The target is a bacterial glutaredoxin family protein.

Target sequence: MTEVASPARKERRPRKTKKQPRVLMFSTPSCSFCTKAKRYFRQKGVRFRDIDVSRDQAAARDMQRRTGQMGVPVIDIGGRIIVGFDQSKIDQLLGL

Starting nanobody binder, numbered sequentially like the target: EVQLVESGGGLVQPGGSLRLSCAASGFTFGVYDMAWFRQAPGKEREFVAESYFDGSTDYGASVVGRFTMSRDDSKNTVYLQMNSLRAEDTAVYYCAAYWTSYDGISEYYWGQGTLVTVSS

The predicted pose of the binder on its target:
Amino acid sequence: MTEVASPARKERRPRKTKKQPRVLMFSTPSCSFCTKAKRYFRQKGVRFRDIDVSRDQAAARDMQRRTGQMGVPVIDIGGRIIVGFDQSKIDQLLGL
Amino acid sequence: EVQLVESGGGLVQPGGSLRLSCAASGFTFGVYDMAWFRQAPGKEREFVAESYFDGSTDYGASVVGRFTMSRDDSKNTVYLQMNSLRAEDTAVYYCAAYWTSYDGISEYYWGQGTLVTVSS
């Protein structure tokens, strides 16, 4: 048996269904604007992944590397970075 | 580099069960959508099951109630538990990882596939 070592094949495709872009939020439990952003996402039915950077040093380093920011919230909407709870930009990227 | 390695395929009798695994590496596993697709000879690749980045799941109509997708983030692995197998489930099963960009385009990474044959 040979070990399968080949890289996964990559394809770019438009989605046929209107799936929401991936939404990641880098947050801490003590962040009031993070709480407001999560409440907004839940109110609008926005699917998101909450990443607590106070408990995940690798995530904190990744956030700083990608954004130059140490403060939260940092919101990644399908690859577009939003620093802070900028509701108008969030609405624009999500079509809200 | 992204790698997806499926395993667990084989020959199984109708009504039987089989569990597929997909080991993932080269990316942050917990923030990707993970999916199973299958392709029978002469047919287009068909959606089977999906585990979204937020942890929710979805299934193709032909497999709902019979197949269960799960993920183990500690092992960077997704599973497909296939119960009550039928001849029409015979296919090469592919693991996929993707996420959807702000412009609606998704970049899929595919494994090499594992063959499942359901036959008497």
């Amino acid at each position: 048996m040979t070990e399968v070592a080949s890289p996964a094949r990559k394809e770019r495709r438009p989605r046929k269904t209107k799936k929401q872009p991936r939404v990641l939020m880098f947050s801490t439990p003590s962040c009031s604007f993070c709480t407001k952003a999560k409440r907004y996402f839940r109110q609008k039915g926005v699917r998101f992944r909450d990443i607590d950077v106070s408990r995940d040093q690798a995530a904190a380093r990744d956030m700083q590397r990608r954004t130059g920011q140490m403060g939260v919230p940092v919101i990644d909407i399908g690859g577009r970075i939003i620093v802070g709870f900028d509701q108008s930009k969030i609405d624009q990227l999500l079509g809200l | 580099e992204v790698q997806l390695v499926e395993s667990g395929g084989g020959l199984v009798q109708p009504g039987g069960s089989l569990r597929l695994s997909c080991a993932a590496s080269g990316f942050t596993f917990g923030v990707y959508d993970m999916a199973w697709f299958r392709q029978a000879p002469g047919k287009e690749r068909e959606f089977v099951a999906e585990s979204y980045f937020d942890g929710s799941t979805d299934y193709g109509a032909s497999v709902v109630g019979r197949f269960t997708m799960s993920r183990d983030d500690s092992k960077n692995t997704v599973y497909l538990q296939m119960n009550s197998l039928r001849a029409e489930d015979t296919a090469v099963y592919y693991c996929a990882a993707y996420w959807t960009s702000y412009d609606g385009i998704s970049e899929y990474y595919w494994g090499q596939g594992t063959l499942v044959t359901v036959s008497s």

All structures and binding outcomes here come from computational prediction, not measurement.

The first trial takes the starting design as its template, the best design so far. In CDR3, the binder's Y102 rests against target G78 and R80, hydrogen bonding to both. What is Y102I likely to do to binding? Likely very little, so the template stays. Isoleucine keeps the backbone bond to G78 and trades the R80 hydrogen bond for packing on target P21 and L93, perhaps an even exchange.

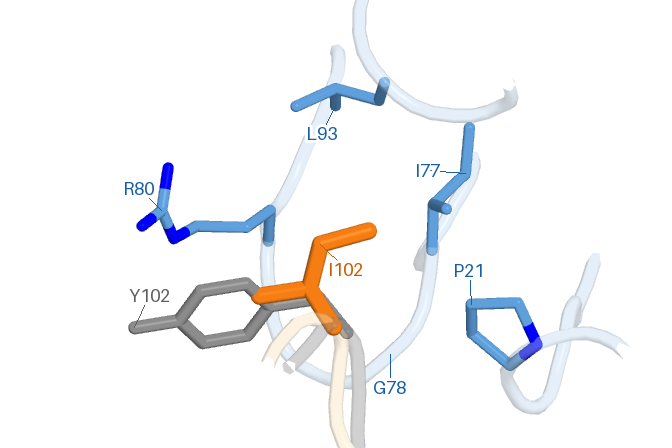
Y102I near target P21, G78, R80 and L93, with the old side chain gray, the new one orange and target residues blue. Each close-up shows one of several predicted models, with close polar atoms joined by dashes; a bond that most other predictions lack is treated as absent in the text.

The binder's Y98, in CDR3, leans on target R15. Should Y98V be considered a gain-of-binding variant? No, predicted binding is about the same, and the template is unchanged. Valine still reaches R15, and although neighboring contacts with that arginine lapse, the ring seems dispensable.

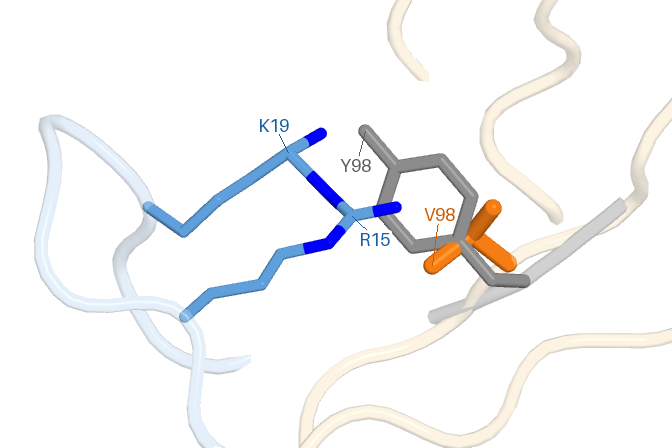
Y98V with target R15 and K19.

In the binder's CDR3, T100 touches target R15 and P21 and pairs backbones with R22, while I105 lies against target R12. What consequence do T100Y and I105L have for binding? It is predicted to weaken, so both are dropped. The old contacts survive and tyrosine adds one with target K19, leaving the decline unexplained.

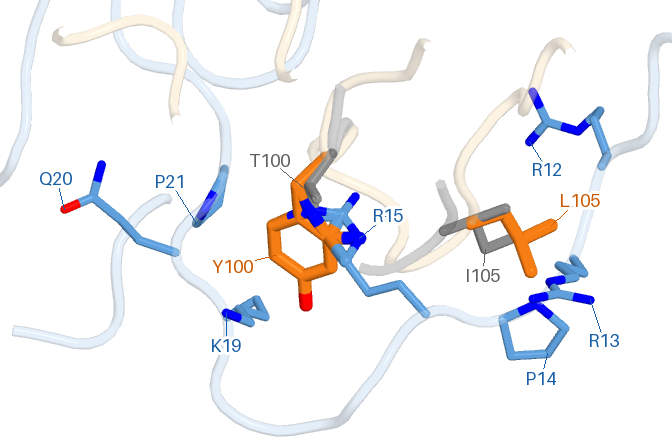
T100Y and I105L with target R12, R15, K19 and P21.

The binder's S101, also in CDR3, only grazes target P21 and G78. Does S101V represent an improvement? No, it is a large predicted regression and is discarded. The variant cannot be placed reliably on the target. Since a serine with so few contacts has little to lose, valine's branching next to the backbone may disturb the loop.

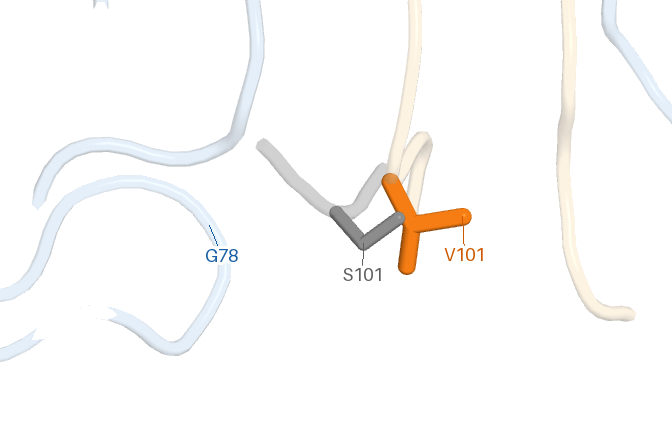
S101V laid onto the template's pose, beside target G78.

The binder's F53 in CDR2 lies against target R22, R47 and F48. In CDR3, Y102 holds target G78 and R80, and S106 pairs backbones with target R13. Claim: the F53Y, Y102R, S106I variant binds better than the template. Agree or disagree? Disagree; it is predicted to bind far worse, and the template stands. No dependable binding arrangement emerges. An arginine near target R80 could be repelled, but any of these replacements might be responsible.

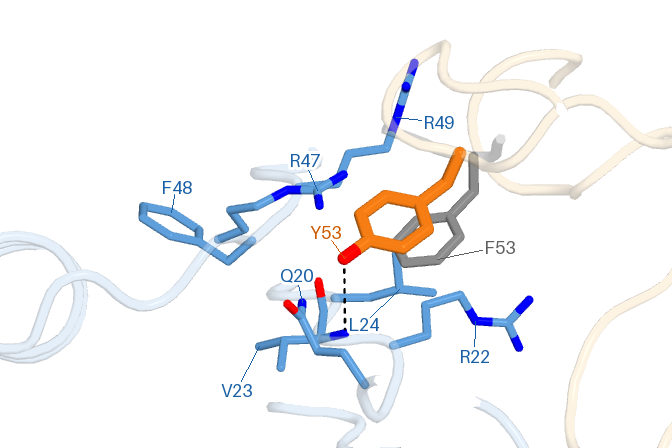
F53Y among target R22, R47, F48 and R49.

The binder's Y98 and T100 both touch target R15, and T100 also meets P21 and R22. What are Y98S and T100R likely to do to binding? Likely diminish it, so neither is kept. The modelled pose becomes uncertain. Arginine may be unwelcome beside this positively charged stretch, though the loss of bulk at 98 could also matter.

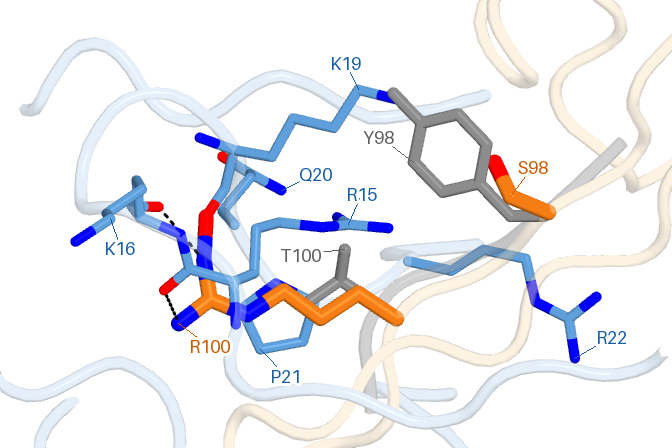
T100R and Y98S with target R15, K19, P21 and R22.

In the binder's CDR2, Y52 hydrogen bonds to target K19 and touches R47, F53 sits against target R22, R47 and F48, and S56 brushes R47. Should Y52D, F53W and S56G together be considered a gain of binding? No, they lose predicted binding and are set aside. Aspartate forms a salt bridge with target K18, tryptophan reaches target P21, and glycine makes no lasting contact. The binder also shifts, and its N-terminus leaves target P7 and A8, which may outweigh the gains.

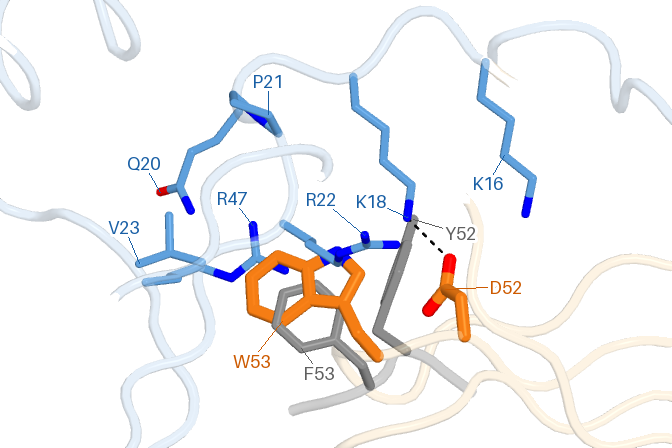
F53W and Y52D with target K18, P21, R22 and R47.

The backbones of binder G30 and V31, in CDR1, hydrogen bond to target R49 and R22 respectively, and V31 touches target L24. Binder W99 in CDR3 covers target R22, G78 and G79. What consequence do G30L, V31S and W99Q have for binding? It is predicted to become much weaker, and the template stays. No trustworthy pose is found. Polar side chains at 31 and 99 plausibly give up useful packing, but their effects cannot be separated from that of G30L.

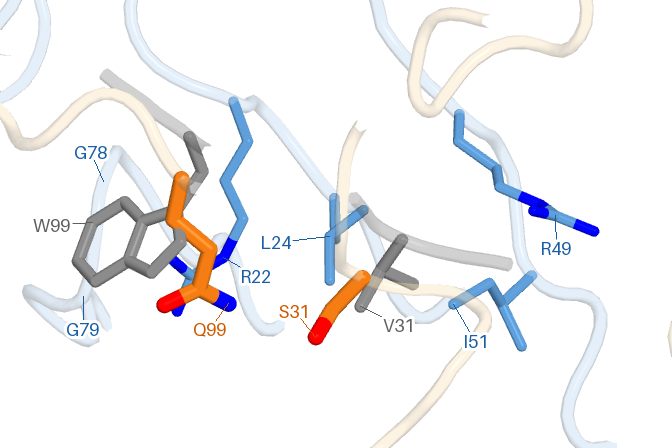
V31S and W99Q with target R22, L24, G78 and G79.

Along the binder's CDR3, Y102 bonds to target G78 and R80, I105 touches target R12, and Y108 pairs backbones with target E11. Does the Y102P, I105T, Y108Q variant represent an improvement? No, it is a severe predicted regression and goes no further. Its position on the target is unresolved. Proline has no backbone NH and restricts loop shape, so it could break the pairing with G78, although it is not tested alone.

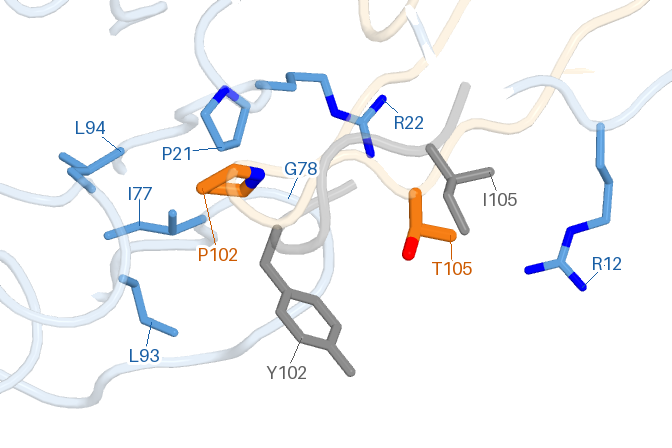
Y102P and I105T laid onto the template's pose, with target R12, P21 and G78.

The binder's V31 touches target L24 and bonds through its backbone to target R22. Claim: V31Y binds better than the template. Agree or disagree? Agree; it is predicted to bind far better and becomes the template. Tyrosine keeps both contacts, extends to target F26 and I51, and hydrogen bonds to target D62. Its ring apparently covers a hydrophobic patch that valine only borders, while its hydroxyl finds a polar partner.

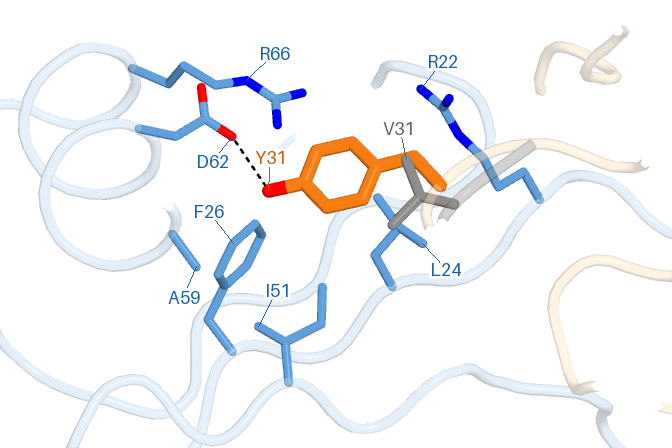
V31Y with target L24, F26, I51 and D62.

The binder's Y52 now touches target K19 and R47 and bonds to the Q20 backbone. Y102 still holds target G78 and R80, and Y109 in CDR3 rests on target A8 and K10. What are Y52T, Y102I and Y109W likely to do to binding? Likely enhance it, and all three enter the template. Threonine scarcely reaches R47, isoleucine adds target L93, and tryptophan covers the same partners as before. Broader nonpolar packing may help, but Y102I alone was neutral earlier, and no single replacement can take the credit.

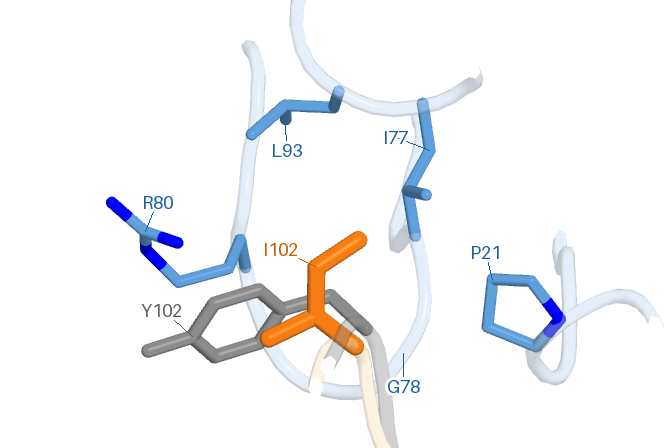
Y102I with target G78, R80 and L93.

The binder's Y108 pairs backbones with target E11 and lies against E11 and R13. Should Y108W be considered a gain-of-binding variant? No, the prediction is neutral, so tyrosine stays. Tryptophan makes the same contacts, suggesting that the larger ring has nothing more to offer here.

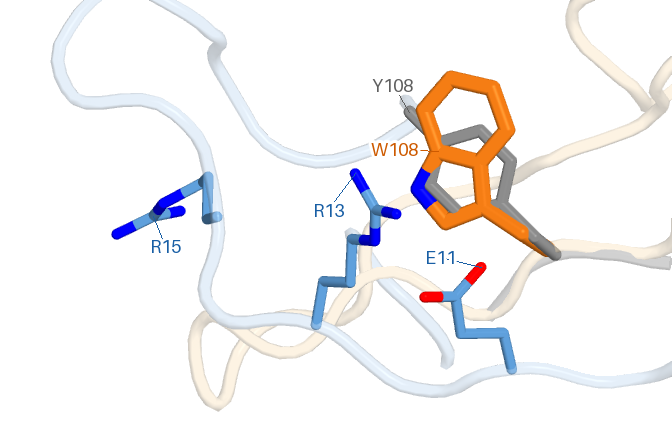
Y108W with target E11, R13 and R15.

The binder's S101 lightly touches target P21 and G78, and I105 sits against target R12. What consequence do S101R and I105F have for binding? It is predicted to strengthen, and the pair joins the template. Phenylalanine settles on target P14, R15 and K16, and binder T100 gains target K19 and Q20, while some backbone bonds with target R13 and R15 disappear. Arginine makes only glancing contacts, so the ring's packing is the more visible explanation, though neither replacement is isolated. Position 101 evidently accepts a long side chain, consistent with branching being valine's problem.

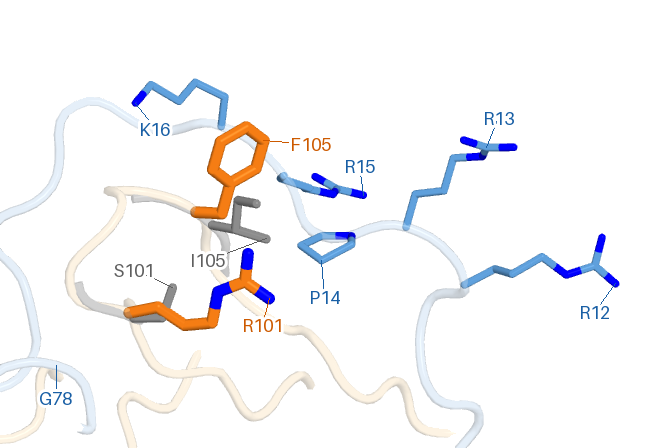
I105F and S101R with target R12, P14, R15, K16 and G78.

The binder's W99 spreads over target R22, G78 and G79. Does W99G represent an improvement? No, it is a large predicted regression, and tryptophan stays. The variant has no convincing pose. Target glycines leave backbone exposed for a broad ring to cover, so removing that ring probably removes an anchor, and may loosen the loop too.

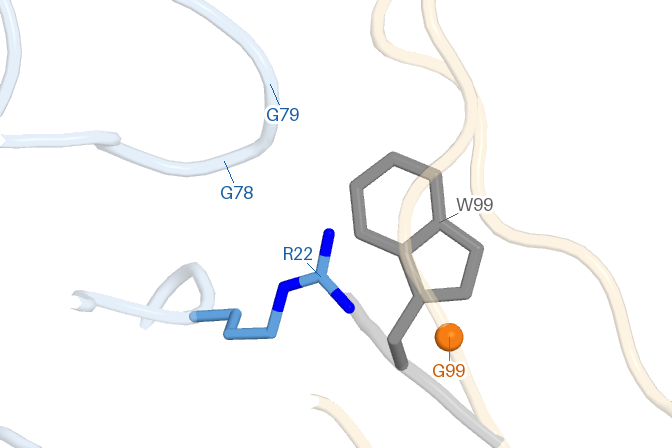
W99G laid onto the template's pose, with target R22, G78 and G79.

The binder's Y32 in CDR1 skims target R22. In CDR2, T52 now hydrogen bonds to target R47, while D54 forms a salt bridge with R47 and touches target F48. Claim: the Y32W, T52L, D54Q variant binds better than the template. Agree or disagree? Disagree; predicted binding is far worse, and the template holds. Tryptophan still only skims R22, leucine merely rests on R47, and glutamine loses the salt bridge. Binder Y31 and F53 also lose contacts with R22. Taking away R47's polar partners is a plausible contributor.

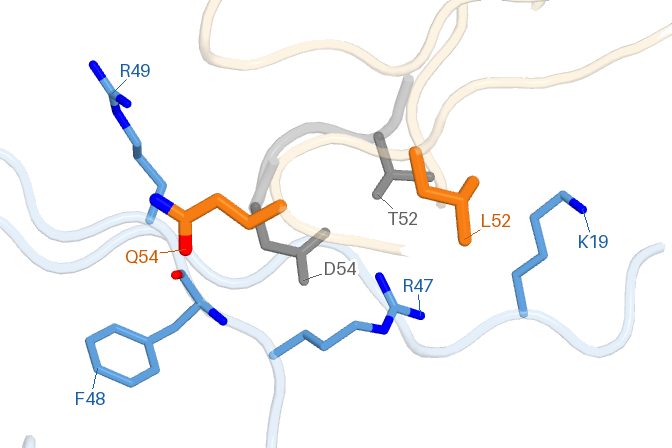
D54Q and T52L with target K19, R47, F48 and R49.

The binder's F53 nestles among target R22, V23, R47 and F48, and F105 covers target P14, R15 and K16. What are F53D and F105I likely to do to binding? Likely diminish it greatly, so both rings stay. Aspartate forms a salt bridge with R47, but binder D54 loses its own. Isoleucine moves to target R12 and R13, and binder R101 comes close to the like-charged R12. The new charge pairing seems poor compensation for the lost aromatic packing.

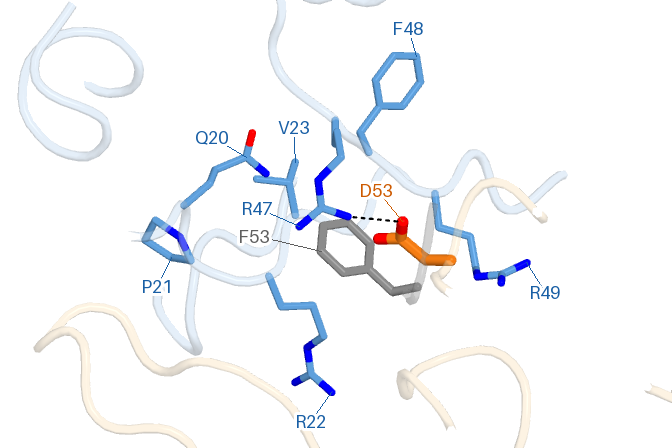
F53D with target R22, V23, R47, F48 and R49.

The binder's D54 pairs with the charge of target R47 and touches F48. Should D54E be considered a gain-of-binding variant? No, predicted binding is level, and the template is unchanged. Glutamate preserves both contacts, although binder T52 loses its bond to R47. Either acid appears to suit this arginine.

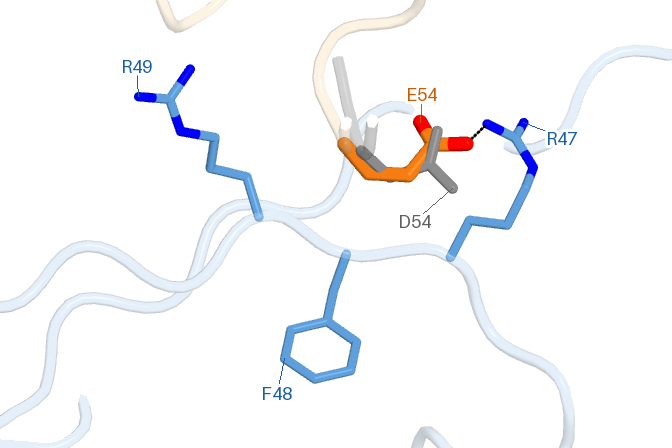
D54E with target R47, F48 and R49.

The backbone of binder G30 bonds to target R49, and E107 in CDR3 forms a salt bridge with target K10 and touches P14. What consequence do G30I and E107D have for binding? It is predicted to weaken, so neither is adopted. Isoleucine lies against target R49 and I51 without the backbone bond, and the shorter acid switches its salt bridge to target R12. Binder T100 and S106 also lose contacts, so either replacement may be pulling the loops out of place.

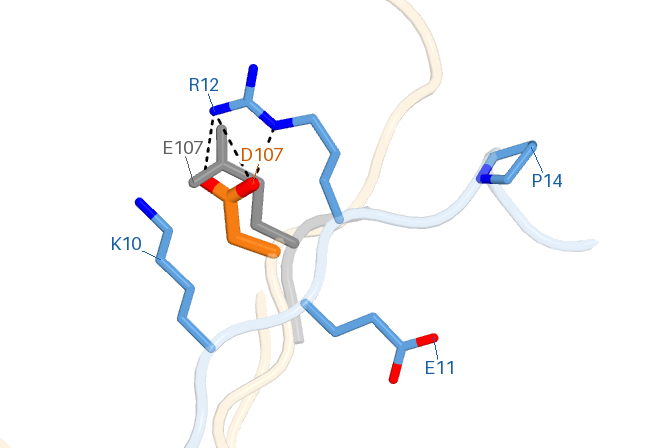
E107D with target K10, R12 and P14.

The best design overall carries V31Y, Y52T, S101R, Y102I, I105F and Y109W. It has a confidently modelled interface and is predicted to bind far better than the starting design.

Final sequence: EVQLVESGGGLVQPGGSLRLSCAASGFTFGYYDMAWFRQAPGKEREFVAESTFDGSTDYGASVVGRFTMSRDDSKNTVYLQMNSLRAEDTAVYYCAAYWTRIDGFSEYWWGQGTLVTVSS

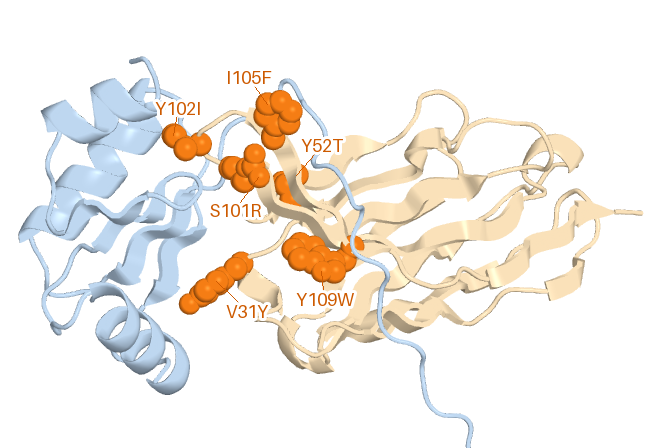
The whole final complex, with the target pale blue, the binder pale orange and side chains that differ from the start as orange spheres.

For this target, the predictions favor aromatic side chains at a few key binder positions. The clearest cases are tyrosine at 31, reaching target L24, F26, I51 and D62, and tryptophan at 99, covering target R22, G78 and G79. Phenylalanines at 53, beside target R47 and F48, and at 105, along target P14 to K16, are supported only by combined replacements.

Around these, the predictions favor an acid at binder 54 for target R47, glutamate at 107 for target K10, and keeping G30 and T100. Backbone pairing carries much of the rest, joining binder 100 and 102 to target R22 and G78, and binder 106, 108 and 110 to the target's N-terminal stretch. There is latitude for tyrosine or valine at 98, tyrosine or isoleucine at 102, and tyrosine or tryptophan at 108.

The predictions argue against glycine at binder 99 and valine at 101. Less certainly, they discourage proline at 102, arginine at 100 or 102, bulk at 30, removing the acid at 54, and trading the ring at 53 for a charge, however positive the target's surface looks.